The target is a DtxR family iron (metal) dependent repressor from Halobacteria.

Target sequence: MSATRQSGRGCSCIHPETCIDRHQGRYLIAVYRLTRSHDERVRTGTVSDRLEVSPASVTEMFDRLESEGLVDYEKQKGVTVTARGEKVARELVRRQRVVRAFFDSELGITLSPETGYRIGFVLPDEGIDRLRKLVDDSSGYTRSDE

Starting antibody Fv, numbered sequentially along each chain, heavy (H:) and light (L:): VH: EVQLQESGPSLVKPSQTLSLTCSVTGDSVTRRLWSWIRKFPGNKLEYMGYIKLDGSTNYHPSLKSRISITRDTSKNQYYLQLNSVTTEDTATYYCASYGLRVWGAGTTVTVSS VL: DIVLTQSPATLSVTPGDSVSLSCRASQSVDFALHWYQQKSHESPRLLIKYTAFLVSGIPSRFSGSGSGTDFTLSINSVETEDFGMYFCQQTGQRPFTFGGGTKLEIK

A model of the two together, with the target as the first chain:
Amino acid sequence: MSATRQSGRGCSCIHPETCIDRHQGRYLIAVYRLTRSHDERVRTGTVSDRLEVSPASVTEMFDRLESEGLVDYEKQKGVTVTARGEKVARELVRRQRVVRAFFDSELGITLSPETGYRIGFVLPDEGIDRLRKLVDDSSGYTRSDE
Amino acid sequence: EVQLQESGPSLVKPSQTLSLTCSVTGDSVTRRLWSWIRKFPGNKLEYMGYIKLDGSTNYHPSLKSRISITRDTSKNQYYLQLNSVTTEDTATYYCASYGLRVWGAGTTVTVSS
Amino acid sequence: DIVLTQSPATLSVTPGDSVSLSCRASQSVDFALHWYQQKSHESPRLLIKYTAFLVSGIPSRFSGSGSGTDFTLSINSVETEDFGMYFCQQTGQRPFTFGGGTKLEIK
């Protein structure tokens, strides 16, 4: 995938469509979730096991994420998210969860975490916001108030 | 707004079939997924099953041999049928939307001789 | 079947106290954990969907957190109208199951 698209927001927002690709986002979410669980740095091997990828692929991605200011990586101590990385990770997780909640709640369809992530990543902010509203407003006239 | 109301017998004899009706107002019964939940004495809740948009169903495995959930578009109702009841089926029965945002008032059914 | 264990069974508090109710799943439900309130002679009322999605119309003193197997419903500054039963429910795996409930009562 060509990464030539640049957001006018200067990448400080770290929105998936502006500053980070879908592959980077998977790693960032994994680091975020694992560091929340242990409240300490997460080793390369742990992320490698979680994502079922080679340690070399993990190290390579950590270097990329660090260069973008999303993680703090120390080769012998592991990785944690930066404040910016946490903000981006939380937004990606929120989008995934809104999509999965909508499909389950309104359609009775259980989306896999990966499918939910992919859909959430590509939708514009307005799409996510409208899906969230549909989940919140499932009172029987959810469309008449727009 | 969507409103749900259960109706049916309050007393059923063992081995008989329990039949309950949920009347839906404020939405079409075919536009949403609809469920039945029951609450046993002692505050134990059980998600019994639901009917999907295409009319197919999903049932709790322990009830699968005895339960049927159906709907009638012309009456805007959906139904619970539970065969071969025992005293252990005594509970308050609720109809509700699939996501449980909207609930009926509940109807208490006692299974007794 | 996924078993949801709620604790404590009963929680006695004075209005104005802040409380936390626990729900523990026997295996991961990811984020598909929901919270309901049921007052005497009323139908259950949905408070929180999917761990932390506060339902429209529910007071902001209610909040939810957790993931995987451990979940918490928090009530900041309990009001007299909050007393009643609280249930968690999971939809991460069929069959969908409920916890046994926590009774919130006035001290």
């Amino acid at each position: 995938m060509s990464a030539t698209r640049q957001s006018g927001r200067g990448c400080s927002c770290i929105h998936p469509e502006t500053c980070i690709d879908r592959h980077q986002g998977r790693y960032l979410i994994a680091v975020y979730r694992l560091t929340r669980s242990h409240d300490e740095r997460v080793r390369t091997g742990t992320v490698s096991d979680r994502l079922e990828v080679s340690p070399a692929s993990v190290t390579e991605m950590f270097d990329r994420l660090e260069s973008e200011g999303l993680v703090d990586y120390e080769k012998q101590k592991g990785v944690t998210v930066t404040a910016r990385g946490e903000k981006v990770a939380r937004e990606l997780v929120r989008r995934q969860r809104v999509v999965r909640a909508f499909f389950d709640s309104e359609l009775g369809i259980t989306l896999s975490p990966e499918t939910g992530y992919r859909i959430g990543f590509v939708l514009p902010d307005e799409g996510i916001d409208r899906l969230r509203k549909l989940v919140d407003d499932s009172s029987g006239y959810t469309r008449s108030d727009e | 707004e969507v409103q749900l109301q259960e109706s049916g017998p309050s007393l059923v004899k063992p081995s008989q079939t329990l039949s309950l009706t949920c009347s839906v107002t404020g939405d079409s019964v075919t536009r949403r997924l609809w469920s039945w939940i029951r609450k046993f004495p002692g505050n134990k809740l059980e998600y019994m099953g639901y009917i999907k948009l295409d009319g197919s169903t999903n049932y709790h495995p322990s009830l699968k041999s005895r339960i049927s959930i159906t709907r009638d578009t012309s009456k805007n109702q959906y139904y619970l049928q539970l065969n071969s009841v025992t005293t252990e089926d005594t509970a308050t029965y609720y109809c509700a939307s699939y996501g449980l945002r909207v609930w009926g008032a509940g109807t208490t059914v006692t299974v007794s001789s | 079947d996924i078993v949801l264990t709620q604790s404590p069974a009963t929680l006695s508090v004075t209005p104005g106290d802040s409380v936390s109710l626990s729900c523990r799943a026997s295996q991961s439900v990811d984020f598909a954990l929901h919270w309901y309130q049921q007052k005497s002679h009323e139908s259950p009322r949905l408070l929180i969907k999917y761990t932390a999605f506060l339902v429209s119309g529910i007071p902001s003193r209610f909040s939810g957190s957790g993931s995987g197997t451990d979940f918490t419903l928090s009530i900041n500054s309990v009001e007299t109208e909050d007393f009643g039963m609280y249930f968690c429910q999971q939809t991460g795996q069929r069959p969908f199951t409920f916890g046994g409930g926590t009774k919130l009562e006035i001290k």

Nothing here comes from a measurement; every structure and every effect on binding is predicted.

## Round 1: L:Tyr50

Carrying L:p.Tyr50Glu, the binder forms a predicted interaction far weaker than that of the starting design. The tyrosine, in CDR-L2, rests against target Ala101 and Asp104 and hydrogen-bonds to the aspartate. With glutamate, the binder cannot be placed reliably. Losing the ring and bringing a negative charge up to Asp104 probably both hurt. The starting design remains the current lead.

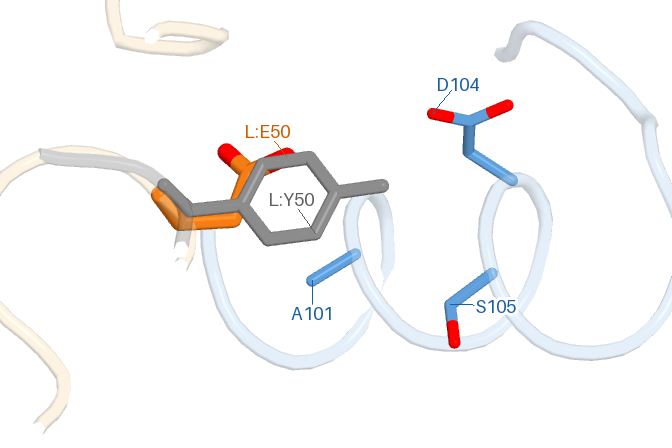
L:p.Tyr50Glu laid onto the earlier design's pose, with the old side chain gray, the new one orange, and target Ala101, Asp104 and Ser105 blue. These views use one predicted model apiece and draw its polar contacts as dashes; the text follows the consensus of the predictions, so the two can differ.

## Round 2: H:Arg32

The binder is altered by H:p.Arg32Ser, and its modelled grip loosens greatly. This CDR-H1 arginine only grazes target Glu106, Gly140, Tyr141 and Thr142, yet the serine variant has no dependable binding position. Such faint contacts do not explain so large a loss. We keep the arginine.

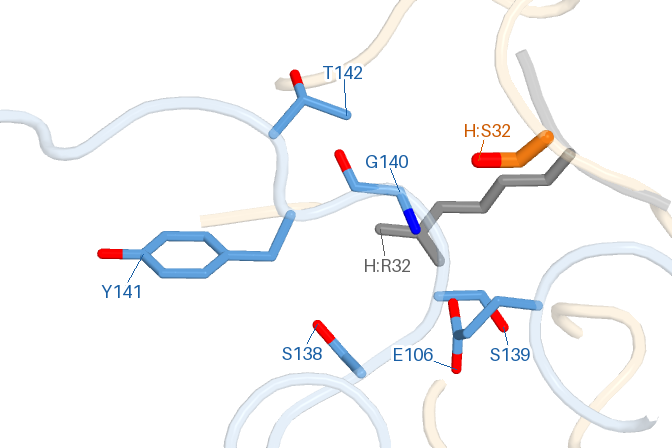
H:p.Arg32Ser beside target Glu106 and the stretch from Ser138 to Thr142.

## Round 3: H:Leu33

The predicted effect of H:p.Leu33Val on binding is negative. The leucine, also in CDR-H1, leans on Leu107 in a target loop; with valine, the arrangement of the complex becomes uncertain. Valine is still hydrophobic, but it may be too short to reach its partner. Leucine stays.

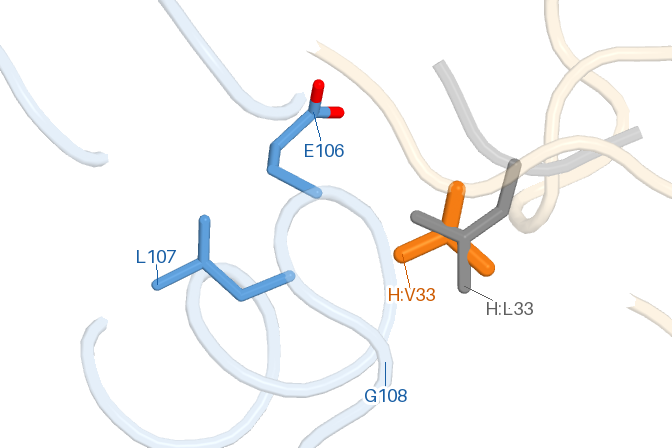
H:p.Leu33Val with target Glu106, Leu107 and Gly108.

## Round 4: L:Phe53

Once L:p.Phe53Trp is introduced, the computed interaction strengthens greatly. In CDR-L2, phenylalanine lies against target Arg97, Val98 and Arg132. Tryptophan gives up Arg97, keeps Val98 and Arg132, and adds Ala101 and Val135. Its broader ring plausibly covers more of this helical surface's nonpolar area.

Elsewhere, framework residue L:Lys49 gains hydrogen bonds to target Ser138 and the backbone of target Val135, while H:Arg101 settles against target Ser139. This variant becomes the current lead.

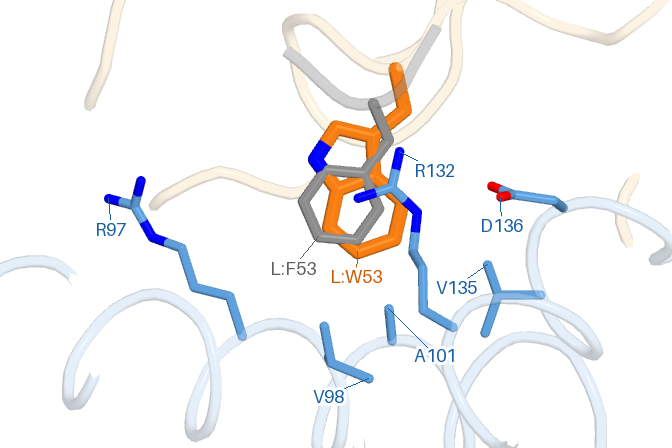
L:p.Phe53Trp among target Arg97, Val98, Ala101, Arg132, Val135 and Asp136.

## Round 5: H:Arg101

The H:p.Arg101Ala variant is expected to bind more avidly than the current lead. At this CDR-H3 position, both arginine and alanine touch target Ser139, so that contact needs no long, charged side chain. L:Lys49 also gains packing against target Val135, which suggests that trimming the arginine lets the surfaces fit more closely. We carry the alanine forward.

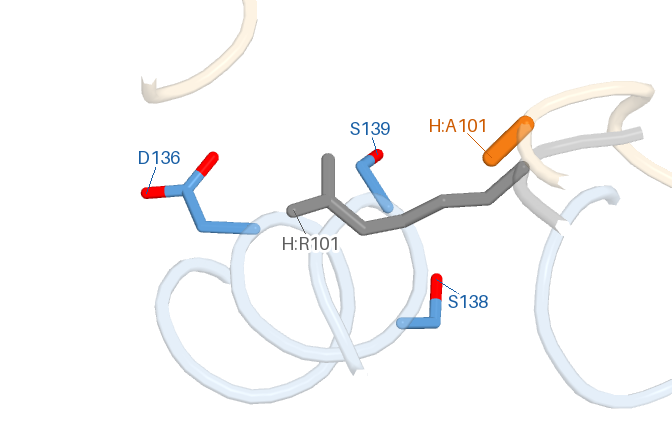
H:p.Arg101Ala near target Asp136, Ser138 and Ser139.

## Round 6: H:Ala101

Next comes H:p.Ala101Lys, and predicted binding worsens. In place of alanine's contact with target Ser139, lysine lies along target Asp137 and Ser138 and hydrogen-bonds to the Asp137 backbone. The binder shifts, and L:Tyr50 meets target Ser105.

Notice that new contacts need not mean a better design. Lysine and arginine both trail alanine, so a long, positive side chain seems to suit this spot poorly. We stay with alanine.

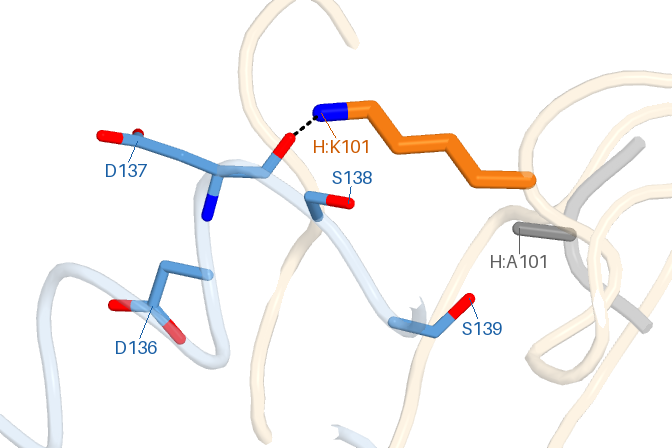
H:p.Ala101Lys alongside target Asp136, Asp137, Ser138 and Ser139.

## Round 7: H:Leu33

Carrying H:p.Leu33His, the binder forms a weaker modelled interaction than the current lead does. Where leucine packs against target Leu107, histidine merely brushes Leu107 and Gly108. A flat, polar ring is probably a poor substitute at this hydrophobic contact, and the edit is dropped.

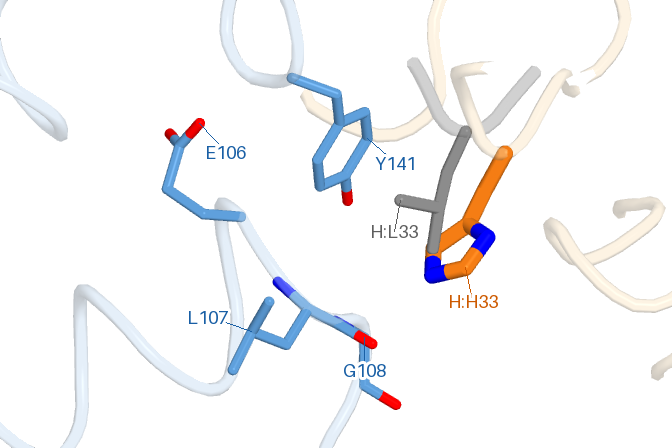
H:p.Leu33His with target Glu106, Leu107, Gly108 and Tyr141.

## Round 8: L:Phe31

The binder is altered by L:p.Phe31Tyr, which loosens its predicted grip. The CDR-L1 phenylalanine lies against target Arg97 and Arg100, whose long side chains offer good surfaces for an aromatic ring. Tyrosine keeps only Arg97, perhaps because the ring must move to accommodate its hydroxyl. Phenylalanine is retained.

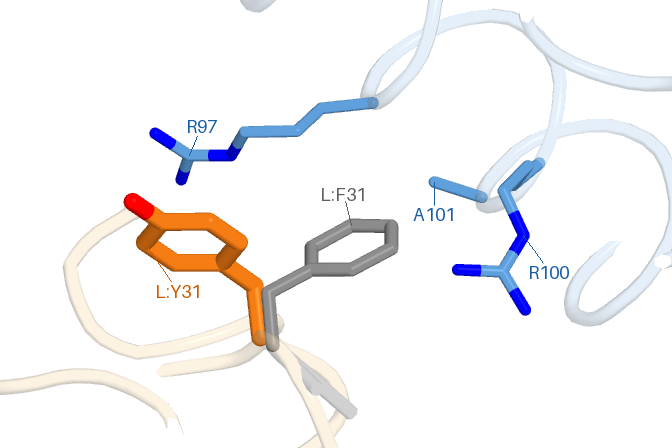
L:p.Phe31Tyr beside target Arg97, Arg100 and Ala101.

## Round 9: L:Thr91

The computed effect of L:p.Thr91Arg on binding is roughly neutral. In CDR-L3, threonine's hydrogen bond to target Asp104 gives way to a salt bridge with the same residue. The attraction may be offset by the cost of stripping water from arginine and holding it still. The current lead is unchanged.

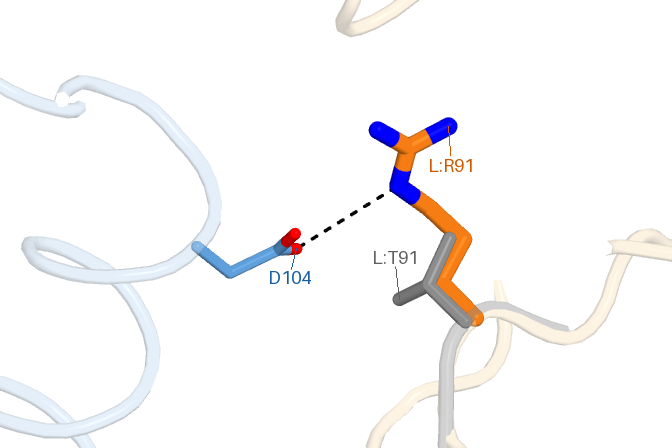
L:p.Thr91Arg and target Asp104.

## Round 10: H:Arg32

Once H:p.Arg32Ile is introduced, the predicted interaction persists essentially unaltered. In the current lead, the arginine hydrogen-bonds to the backbone of target Ser138 and rests on target Tyr141. Isoleucine makes no lasting contact, although L:Tyr50 picks up target Ser105.

So arginine looks dispensable here, even though serine fares so badly in round 2. Both the replacement and the surrounding design differ, and the contacts do not tell us which matters. The edit is not kept.

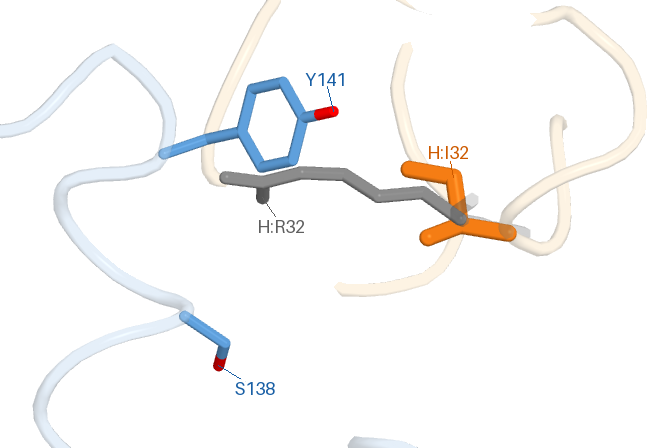
H:p.Arg32Ile with target Ser138 and Tyr141.

## Round 11: L:Ala32

The L:p.Ala32Phe variant is predicted to bind more avidly than the current lead. This CDR-L1 alanine has no consistent contact, whereas phenylalanine reaches target Arg100 and Asp104, apparently filling unused space beside the helix.

L:Tyr50 also gains packing against target Asp104 and Ser105 and a hydrogen bond to the Ser105 backbone, while H:Tyr98 loses its contact with that serine. We take this variant as the current lead.

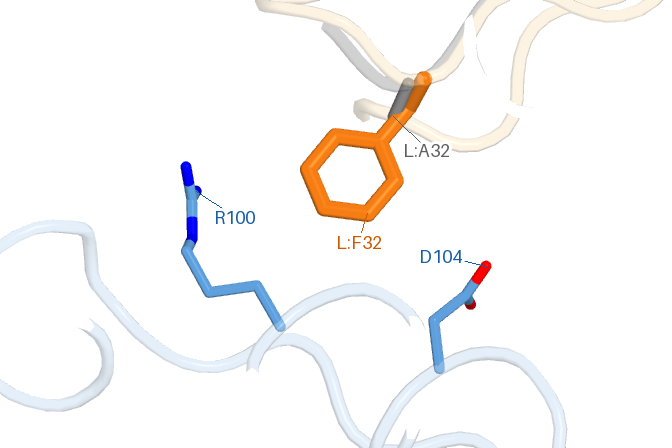
L:p.Ala32Phe next to target Arg100 and Asp104.

## Round 12: H:Leu33

We turn to H:p.Leu33Ile, and modelled binding holds about level. Isoleucine sits against target Leu107 as leucine does, and H:Tyr98 regains target Ser105. Set beside valine and histidine, this suggests that size and hydrophobicity matter more than where the side chain branches. With no clear gain, leucine stays.

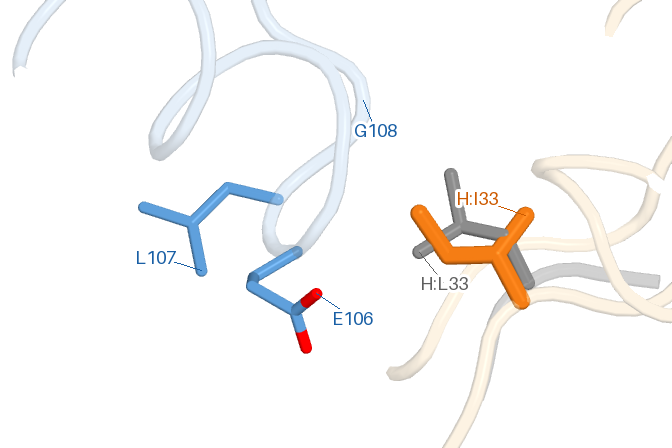
H:p.Leu33Ile near target Glu106, Leu107 and Gly108.

## Round 13: H:Leu53

Carrying H:p.Leu53Phe, the binder forms a predicted interaction that roughly matches that of the current lead. The CDR-H2 leucine only skims target Glu106 and Leu107, while phenylalanine packs against Leu107. The fuller hydrophobic contact brings no evident benefit, for reasons the contacts leave open. We set it aside.

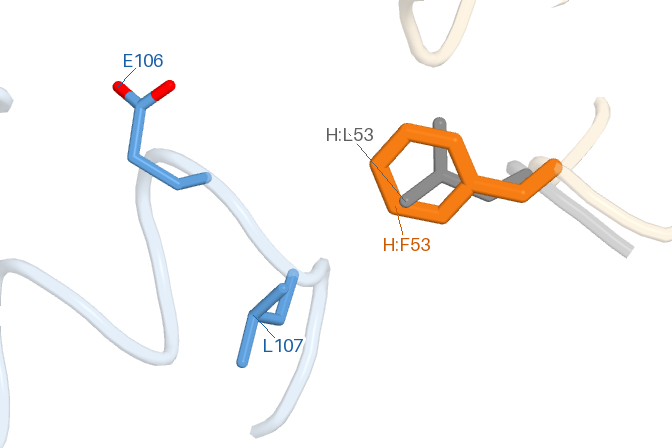
H:p.Leu53Phe beside target Glu106 and Leu107.

## Round 14: H:Leu33

The binder is altered by H:p.Leu33Tyr, and its computed grip loosens. Tyrosine preserves leucine's packing against target Leu107, hydrogen-bonds to that residue's backbone and reaches target Gly108. But H:Tyr98 loses its hydrogen bond to target Asp104, and L:Val55 loses contact with target Ser139. The bulky ring seems to win local contacts at the expense of the wider interface, so we keep leucine.

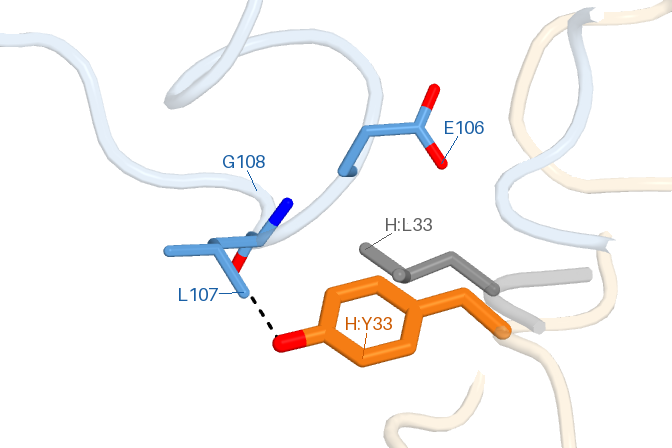
H:p.Leu33Tyr with target Glu106, Leu107 and Gly108.

## Round 15: H:Arg31

The predicted effect of H:p.Arg31Gly on binding is about neutral. Neither residue at this CDR-H1 position engages the target consistently, which probably explains why removing the charged side chain matters so little. The current lead stands.

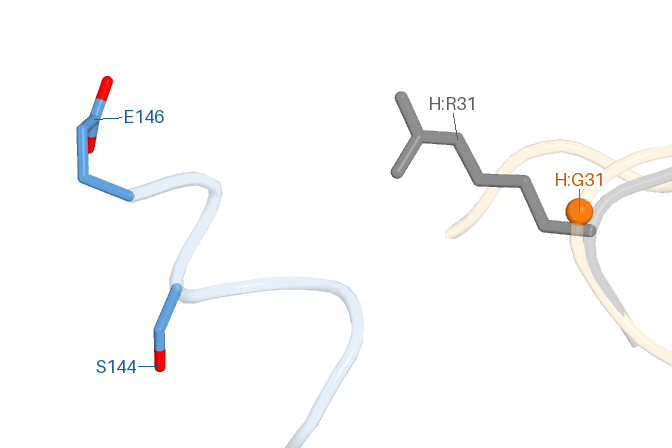
H:p.Arg31Gly with target Ser144 and Glu146.

## What the predictions favor

The best design overall carries H:p.Arg101Ala + L:p.Ala32Phe + L:p.Phe53Trp. It is predicted to bind far better than the starting design, and its interface is modelled with confidence.

Final sequence: VH: EVQLQESGPSLVKPSQTLSLTCSVTGDSVTRRLWSWIRKFPGNKLEYMGYIKLDGSTNYHPSLKSRISITRDTSKNQYYLQLNSVTTEDTATYYCASYGLAVWGAGTTVTVSS VL: DIVLTQSPATLSVTPGDSVSLSCRASQSVDFFLHWYQQKSHESPRLLIKYTAWLVSGIPSRFSGSGSGTDFTLSINSVETEDFGMYFCQQTGQRPFTFGGGTKLEIK

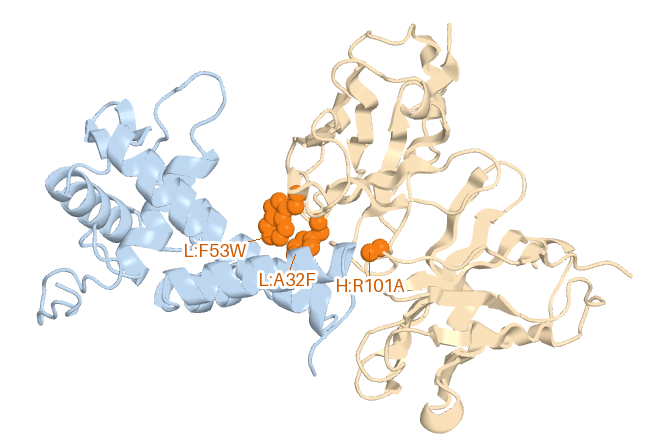
The whole final complex, with the target pale blue, the binder pale orange and the side chains that differ from the start as orange spheres.

So what does this target want? Above all, the predictions favor aromatic side chains against its helices. L:Trp53 covers target Val98, Ala101, Arg132 and Val135. L:Phe31 lies on target Arg97 and Arg100, and L:Phe32 on target Arg100 and Asp104. L:Tyr50 packs against target Ala101, Asp104, Ser105 and Val135.

Polar partners complete the modelled interface. Target Asp104 takes hydrogen bonds from L:Tyr50, L:Thr91 and H:Tyr98, all hydroxyl-bearing residues, and target Arg100 forms a salt bridge with L:Asp30. L:Lys49 hydrogen-bonds to target Ser139 and the Val135 backbone, and L:Arg94 to target Thr110 and the Gly108 backbone.

Elsewhere the predictions favor restraint: a small alanine at H:101 against target Ser139, and leucine or isoleucine at H:33 against target Leu107. They argue against long, positive side chains at H:101, shorter or aromatic ones at H:33, glutamate at L:50, tyrosine at L:31 and, at least in the starting design, serine at H:32. An added contact is worth judging by what happens to the rest of the interface.